# Shaping a nanobody interface against a Paenibacillus DNA ligase

Target, the ATP-dependent DNA ligase of Paenibacillus: MKIKNFKTIDAIILGYRTEPQFGLVLGLHFKTVRYKPVGIVEFGFRVDDKRAFLEIAKQIQTRIDKKTYWIEPMLCCQIQYLERTDQHQLRTTIFKGFLFDKDPENCYWTY

Starting nanobody, numbered sequentially along its chain: QVQLVESGGGLVQPGRSLRLSCAASGYTLPKGPMAWYRQAPGKQRELVASIFKRDLTFYADSVKGRFTISRDNGKNTVYLQMNSLKPEDTAVYYCNVNFKKYWGQGTQVTVSS

Folding the sequences together gives this model.
């Protein structure tokens, strides 16, 4: 078995889902597109992270679309991931923590 | 080390006002969401007011129109102005930053005749 090389990136939290399991919809800025959805993270949360986030996120919801609760993009998080797809999606994502000091305007898709 | 110190609580008659302060040290505002919570005897701690970046604010329905959250980043301090106090507002009030990560020790507010 090989040891996998995870990378990290700072991402914007665009929204969340609660079914079938808790997940954050991640966004990044590209040269010509801002706040582009780049994947969902569903693993790595502590129980307290989930509860604290949900209590605050309800206050900044903008709309609900099918199963996604979209929020004002004011919050960032650090994400580990294994690979990037040609469709600019992050795969095998792991939540590593909120980044309260990070400005959402500075979360870029970097190569 | 992060410390949050609340002040401004006390015993007041219904209809009066109090202003709570929460001074932060070892931590530079406004790094994350800031909030006031309260806990009455025998009840769970509940969110009272919160303030986000760009001064976006939220209030519990029970305090809307009476309480105002604000902050002064130069003084590293968050405030709760509490007007038209009612006996139901009696509680220990706690300052919180960063999604419940850092808490103050609390300040008692008692509203009684």
């Amino acid at each position: 078995m090989k040891i996998k090389n995870f990378k990290t990136i700072d991402a914007i939290i665009l929204g969340y889902r609660t079914e079938p399991q808790f997940g954050l919809v991640l966004g990044l800025h590209f040269k010509t597109v801002r706040y582009k959805p780049v994947g969902i993270v569903e693993f790595g949360f502590r129980v307290d992270d989930k509860r604290a986030f949900l209590e605050i996120a309800k206050q900044i919801q903008t709309r609900i679309d099918k199963k996604t609760y979209w929020i004002e993009p004011m919050l960032c998080c650090q994400i580990q991931y294994l690979e990037r797809t040609d469709q600019h999606q992050l795969r095998t994502t792991i939540f590593k923590g909120f980044l309260f000091d990070k400005d959402p305007e500075n979360c870029y898709w970097t190569y | 080390q992060v410390q949050l110190v609340e002040s401004g609580g006390g015993l007041v008659q219904p209809g009066r006002s109090l202003r709570l302060s929460c001074a932060a040290s070892g931590y530079t505002l406004p790094k994350g969401p800031m909030a006031w919570y309260r806990q009455a005897p025998g009840k769970q701690r509940e969110l009272v007011a919160s303030i986000f970046k760009r001064d976006l604010t939220f209030y519990a329905d029970s305090v809307k129109g009476r309480f105002t959250i604000s902050r002064d980043n130069g003084k590293n301090t968050v405030y709760l102005q509490m007007n038209s106090l009612k006996p139901e507002d009696t509680a220990v009030y706690y300052c919180n930053v960063n999604f419940k990560k850092y808490w103050g020790q609390g300040t008692q507010v008692t509203v009684s005749s």

All structures and binding outcomes described here were predicted by computation rather than measured.

## CDR2 beside target Gln59

Step 1 introduced p.Phe58Thr in CDR2 and gave a better predicted binder than the starting design. Both side chains rested against Gln59 in a target helix, so this contact did not require a ring. Binder Lys53 gained a hydrogen bond to the backbone of target Phe100, and binder Leu56 reached target Glu72, while binder Ser50 lost its hydrogen bond to target Gln59. The smaller threonine may have let CDR2 settle differently. The mutation was kept.

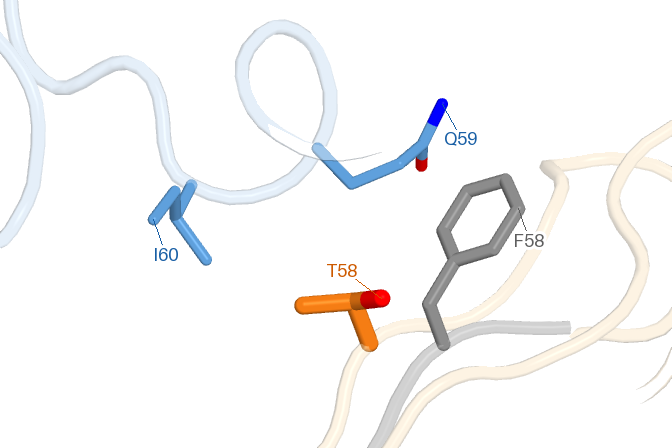
The p.Phe58Thr site with target Gln59 and Ile60, showing the old side chain in gray, the new one in orange and target residues in blue. Only one of the repeated predictions is pictured each time, with dashes for its possible hydrogen bonds; the text counts only contacts that most of the models share.

## The loops around target Phe100

Step 2, p.Lys31Trp/p.Gly32Ala/p.Phe99Trp, produced a far poorer predicted binder than the best design so far and was dropped. In CDR1, Lys31 and Gly32 had only grazed target Phe100, whereas Phe99 in CDR3 had lain against a hydrophobic patch of target Ala52, Phe53, Ile56, Phe98 and Phe100. All three replacements added bulk, so crowding was plausible, but the variant could not be placed reliably on the target.

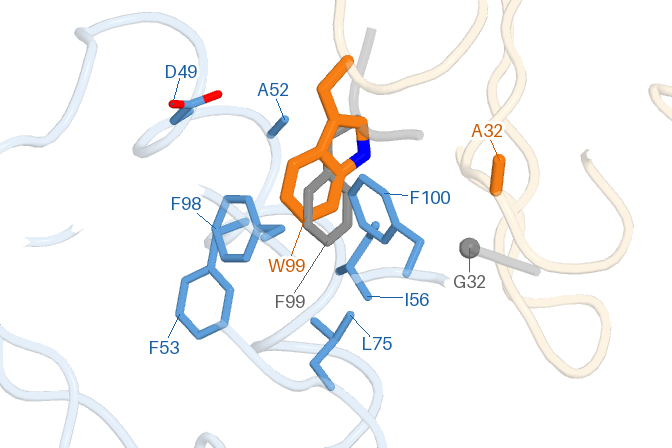
Mutations p.Gly32Ala/p.Phe99Trp with target residues including Ala52, Phe53, Ile56 and Phe100.

Step 3 tried p.Lys31Met/p.Gly32Tyr, also a far poorer predicted binder, and also dropped. The original residues sat at the edge of the target loop bearing Phe100, and no dependable model showed where their replacements went. Glycine fits tight spaces and permits unusual backbone angles, so its loss could have mattered in both steps, although Lys31 changed each time too.

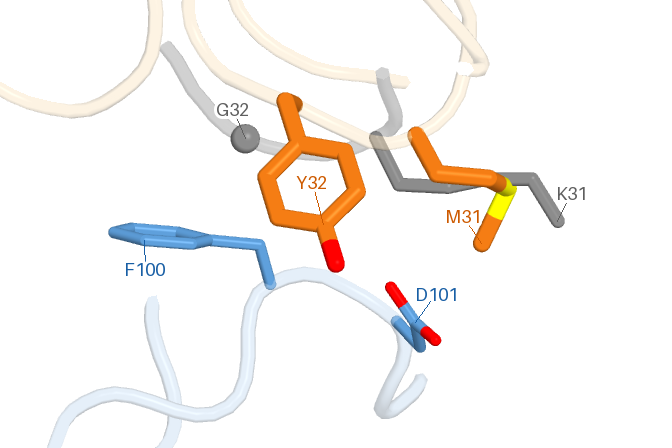
Mutations p.Lys31Met/p.Gly32Tyr with target Phe100 and Asp101.

In step 4, p.Lys53Arg/p.Leu56Arg/p.Phe99Gln made a better predicted binder. Binder Lys53 had hydrogen-bonded to the target backbone at Phe100 and Lys102; arginine bonded at Asp101 and Lys102 and lay against target Asp101 and Asp103. Binder Leu56 had merely touched target Glu72, whereas arginine formed a salt bridge with it and leaned on target Met74. Binder Gln99 retained only target Ile56 from the hydrophobic patch.

Elsewhere, the backbones of binder Lys31 and Gly32 bonded to target Asp101 and Phe100, respectively, and binder Ser50 regained its bond to target Gln59. Long, positive side chains probably suited these acidic loops, though no mutation could be credited alone. All three were carried forward.

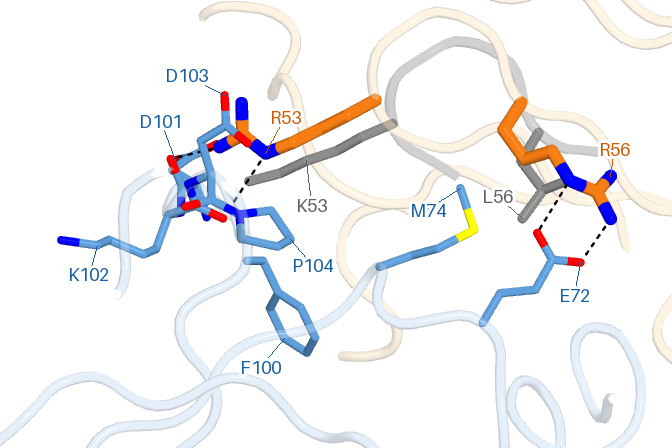
Mutations p.Lys53Arg/p.Leu56Arg with target Glu72, Met74 and Phe100 through Pro104.

## The target helix and its neighbours

Step 5, p.Pro30Gln/p.Ser50Glu, yielded a far poorer predicted binder and was discarded. Binder Pro30 had brushed target Asp101, and binder Ser50 had hydrogen-bonded to target Gln59. The new arrangement was too uncertain to read. A long, charged glutamate may have fitted badly beside the helix, or CDR1 may have missed the rigidity of proline.

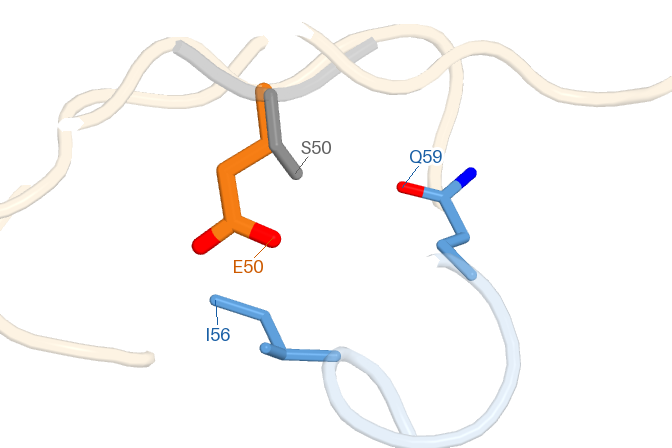
Mutation p.Ser50Glu with target Ile56 and Gln59, the variant superimposed on the earlier design's pose.

With p.Pro30Ser/p.Pro33Asn/p.Gln99Ile, step 6 gave a comparable predicted binder. Binder Ser30 made no lasting contact, and Asn33 only skimmed target Met74 and Leu75, where proline had rested on target Ile56, Leu75 and Phe100. Binder Ile99 added target Ala52 and Phe100 to the Ile56 contact. Both CDR1 backbone bonds disappeared, as did a bond from framework Tyr37 to target Glu55. Hydrophobic gains may have offset these losses, and the best design so far stayed unchanged.

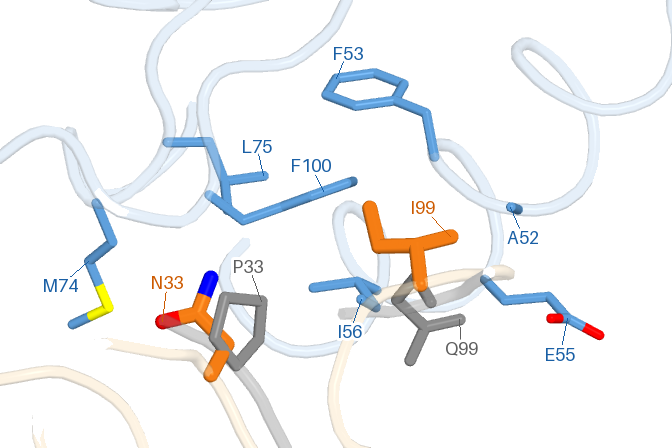
Mutations p.Pro33Asn/p.Gln99Ile with target residues including Ala52, Ile56, Leu75 and Phe100.

Step 7 combined p.Pro30Ser/p.Arg56Ala/p.Thr58Ala, and the result was a far poorer predicted binder. Binder Pro30 had made little contact, but Arg56 had engaged target Glu72 and Met74, and Thr58 had hydrogen-bonded to target Gln59. An alanine side chain offers neither charge nor hydrogen bonds, a likely cost, though no trustworthy complex emerged to confirm it. None of these mutations was kept.

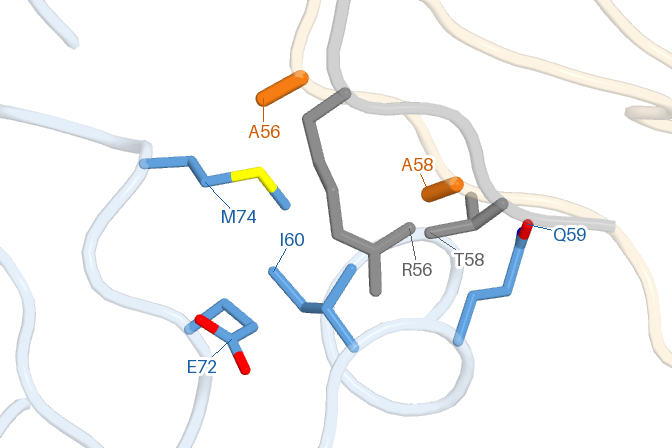
Mutations p.Arg56Ala/p.Thr58Ala with target Gln59, Ile60, Glu72 and Met74.

Step 8, p.Pro33Leu/p.Lys100Tyr, led to a better predicted binder. Binder Leu33 kept proline's contacts with target Ile56 and Phe100, gave up Leu75, and took over from binder Gly32 the backbone-to-backbone bond with target Phe100. Unlike proline, leucine has a backbone NH to donate, which may explain the switch. In CDR3, Lys100 had lain against target Phe100; tyrosine instead touched target Ala52 and hydrogen-bonded to target Asp49.

Target Asp101 gained packing from binder Pro30, a backbone bond from Gly32 and a salt bridge from Arg53. Bonds from binder Ser50 to target Gln59 and from binder Arg53 to target Lys102 were lost. Both mutations were retained, their separate contributions unknown.

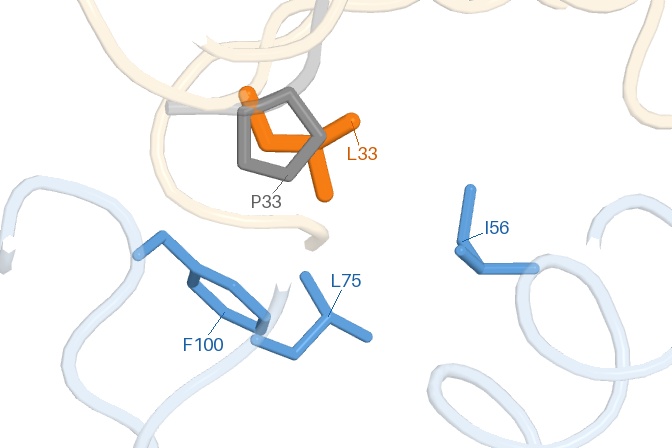
Mutation p.Pro33Leu with target Ile56, Leu75 and Phe100.

## CDR2 across the hydrophobic patch and acidic loops

In step 9, p.Ser50Gly/p.Phe52Met/p.Arg54Met gave a far poorer predicted binder and was set aside. Binder Phe52 had spanned target Ile56, Ile60, Met74 and Leu75, but methionine reached only Met74. Binder position 50 lost its faint contacts, and position 54 lost its salt bridge to target Asp103, which Arg53 picked up. Three CDR1 contacts also vanished: Pro30 packing on target Asp101, the Lys31 backbone bond to that residue, and the Leu33 backbone bond to target Phe100. Reduced coverage of the hydrophobic surface was one plausible cause.

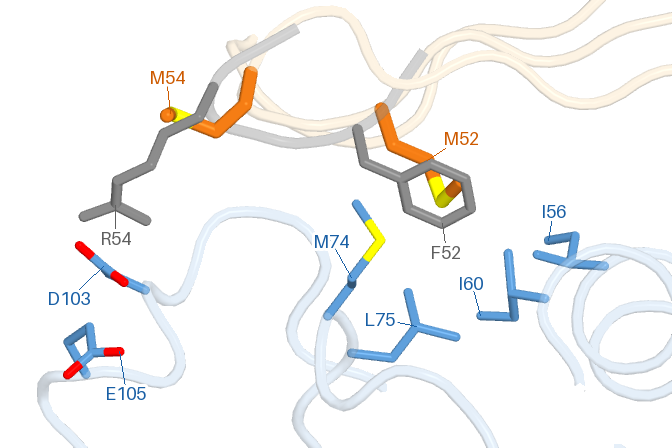
Mutations p.Phe52Met/p.Arg54Met with target residues including Ile56, Ile60, Met74, Leu75 and Asp103.

Step 10, p.Phe52Gly/p.Arg53Tyr/p.Tyr59Phe, was likewise a far poorer predicted binder. Binder Gly52 kept only a trace of contact with target Met74. Binder Tyr53 lay along target Asp101 through Pro104 but lacked arginine's salt bridge and hydrogen bond to Asp101. Binder position 59 stayed marginal, and Thr58 gained contact with target Ile60. Losing both the ring at 52 and the charge at 53 probably outweighed the new packing, and the variant was dropped.

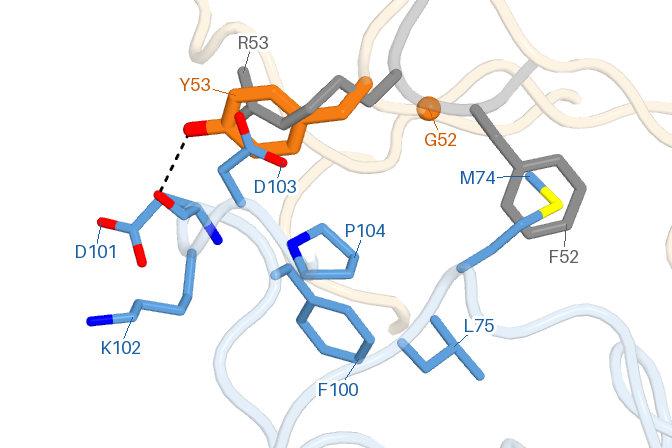
Mutations p.Phe52Gly/p.Arg53Tyr with target Met74, Leu75 and Phe100 through Pro104.

Step 11 tested p.Arg56Asn/p.Tyr100Asn, a poorer predicted binder that was not kept. Binder Asn56 still touched target Met74 but, being neutral, could not form the salt bridge to target Glu72. The shorter Asn100 in CDR3 lost tyrosine's hold on target Asp49 and Ala52. Binder Arg53 gained packing on target Asp101, while the three CDR1 contacts went as in step 9. Either mutation could have been responsible.

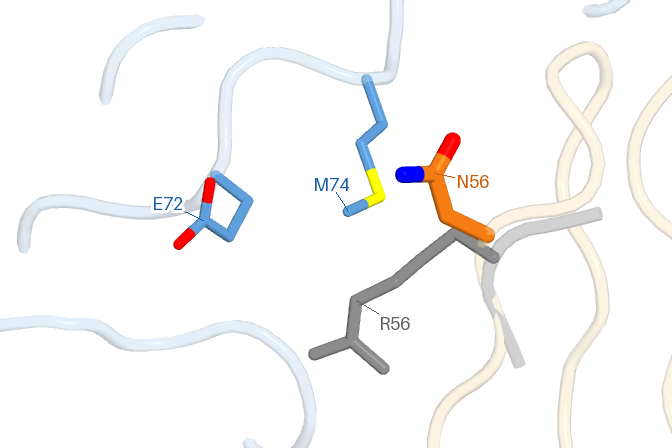
Mutation p.Arg56Asn with target Glu72 and Met74.

In step 12, p.Phe52Leu/p.Arg56Lys also proved a poorer predicted binder. Binder Leu52 covered the same patch as phenylalanine except for target Ile60. Binder Lys56 reached that residue while preserving the contacts with target Glu72 and Met74. However, binder Gly32 and Arg53 lost a hydrogen bond and a salt bridge, respectively, to target Asp101, and Arg54 lost its bridge to target Asp103. Even these conservative changes may have shifted the loops, and neither was retained.

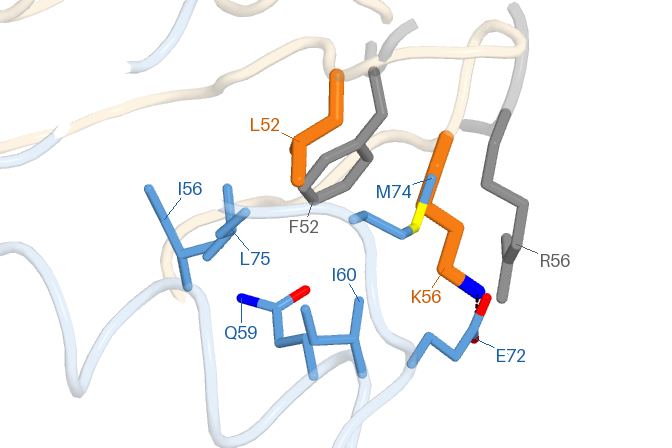
Mutations p.Phe52Leu/p.Arg56Lys with target residues including Ile56, Ile60, Glu72 and Met74.

Step 13, p.Phe52Trp/p.Arg53Asn, resulted in a far poorer predicted binder and was discarded. Binder Trp52 exchanged target Ile60 for Phe100. Binder Asn53 bonded to the backbone of target Lys102 but gave up arginine's contacts with target Asp101 and Asp103. Framework Leu47 gained a backbone bond to target Gln59, and the three CDR1 contacts were lost. As in step 10, the missing positive charge may have hurt, although the larger ring could also have disturbed the fit.

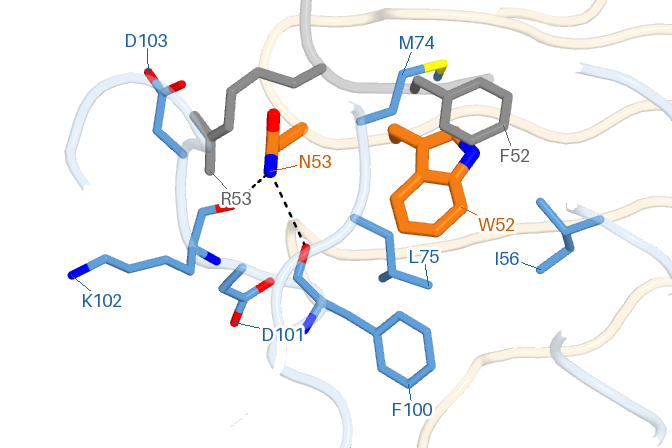
Mutations p.Phe52Trp/p.Arg53Asn with target Ile56, Met74, Leu75 and Phe100 through Asp103.

With p.Gly32Arg/p.Phe52Leu, step 14 gave a poorer predicted binder. Binder Arg32 replaced glycine's backbone bond to target Asp101 with a salt bridge, yet the three CDR1 contacts disappeared. Binder Leu52 held target Ile56 and Leu75 but missed Ile60 and Met74. The added charge pair apparently did not compensate, and the best design so far stood.

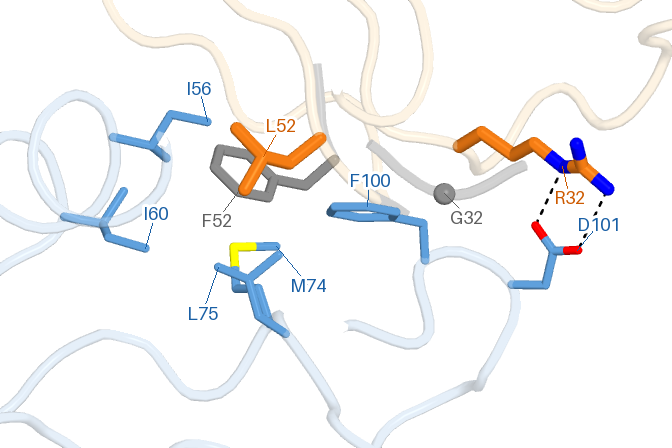
Mutations p.Gly32Arg/p.Phe52Leu with target residues including Ile56, Met74, Leu75 and Asp101.

## The rim of the interface

Step 15, p.Ser50Gln/p.Tyr100Phe, made a predicted binder about level with the best design so far and was not adopted. Where binder Ser50 had hardly reached the helix, glutamine lay against target Ile56 and bonded to its backbone. Without the hydroxyl, binder position 100 lost target Asp49 and Ala52. Framework Leu47 traded packing on target Ile56 for a backbone bond to target Glu55. Gains and losses may have cancelled.

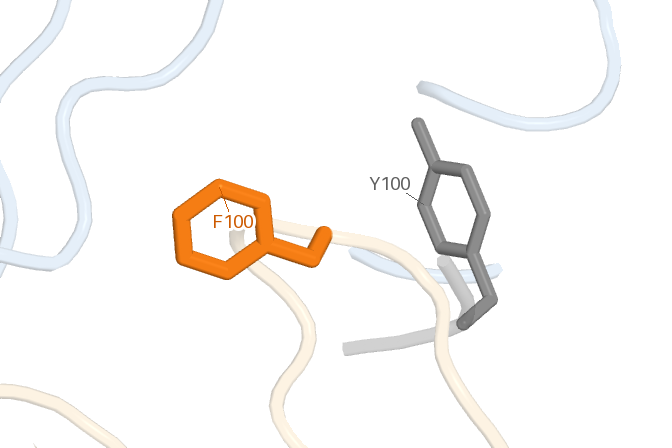
Mutation p.Tyr100Phe, with the old binder superimposed on the new pose and no target residue near enough to draw.

In step 16, p.Lys31Arg/p.Arg54Asn produced a better predicted binder. Binder Arg31 only grazed target Phe100 and Asp101, and CDR1 lost its backbone bonds at positions 31, 32 and 33 along with the Pro30 contact. Binder Asn54 rested on target Met74 in place of arginine's salt bridge to target Asp103. Binder Arg53 took over that bridge and packed against target Asp101, while binder Gln99 bonded to the backbone of target Ala52. These exchanges did not clearly explain the gain, but they suggested that the CDR1 bonds were dispensable. Both mutations were kept.

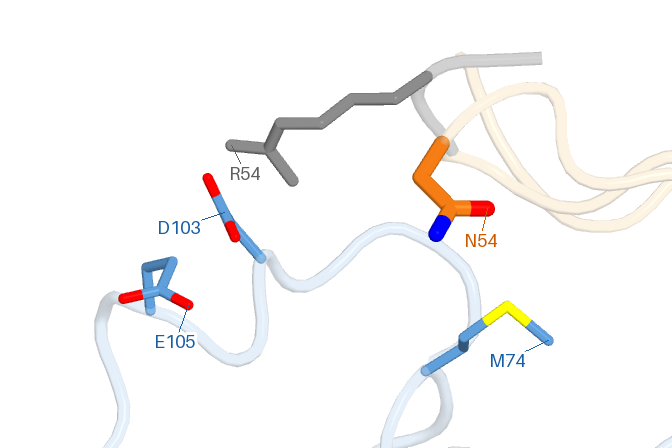
Mutation p.Arg54Asn with target Met74, Asp103 and Glu105.

Step 17, p.Asp55Gly/p.Thr58Ala, gave a poorer predicted binder and was dropped. Binder position 55 had no stable target contact before or after, and Ala58 touched target Gln59 as threonine had. Binder Leu47 and Ser50 even gained contacts with that glutamine, so the contacts did not account for the decline.

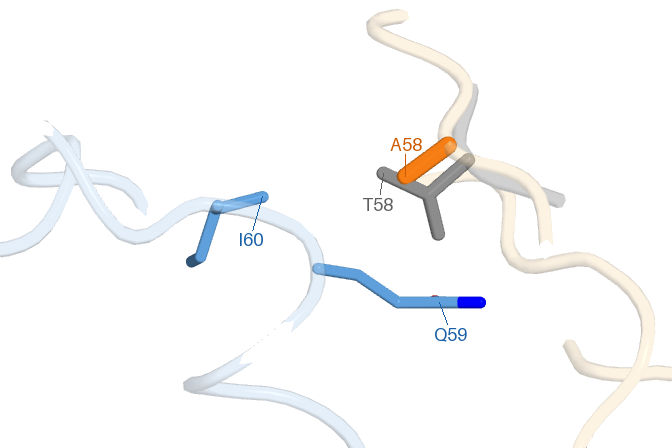
Mutation p.Thr58Ala with target Gln59 and Ile60.

## The whole interface

The best design overall came from step 16 and was a far better predicted binder than the start, with a confidently modelled interface. It carried p.Lys31Arg/p.Pro33Leu/p.Lys53Arg/p.Arg54Asn/p.Leu56Arg/p.Phe58Thr/p.Phe99Gln/p.Lys100Tyr.

Final sequence: QVQLVESGGGLVQPGRSLRLSCAASGYTLPRGLMAWYRQAPGKQRELVASIFRNDRTTYADSVKGRFTISRDNGKNTVYLQMNSLKPEDTAVYYCNVNQYKYWGQGTQVTVSS

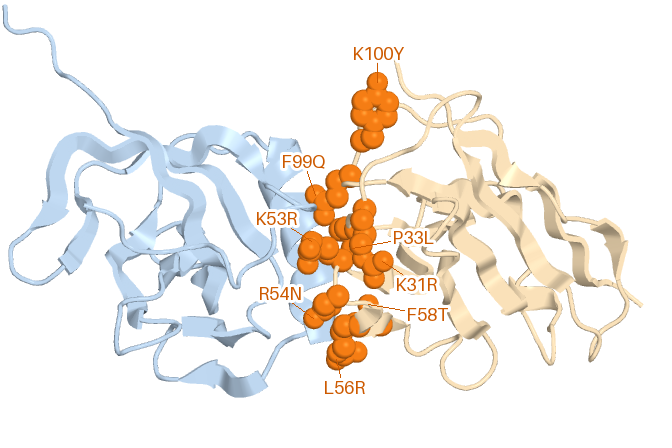
The final complex, with the target in pale blue, the binder in pale orange and side chains that differ from the start as orange spheres.

The predictions favored a hydrophobic centre flanked by positive charges. Binder Phe52 covered target Ile56, Ile60, Met74 and Leu75, supported by Leu33 on target Ile56 and Phe100 and framework Leu47 on target Ile56. Binder Arg53 engaged the loop bearing target Asp101 and Asp103, and binder Arg56 paired with target Glu72.

Around these, the predictions favored neutral polar side chains on the binder: Thr58 against target Gln59, Asn54 against target Met74, Asn98 against target Phe100, and Gln99 against target Ala52 and Phe100. Only Thr58 was tested alone, so the other preferences remained inferences from combined mutations.

The predictions disfavored every variant that replaced binder Phe52 or Gly32, removed the positive charge at binder position 53 or 56, or shortened Thr58 to alanine, as well as the one pairing Glu50 with Gln30.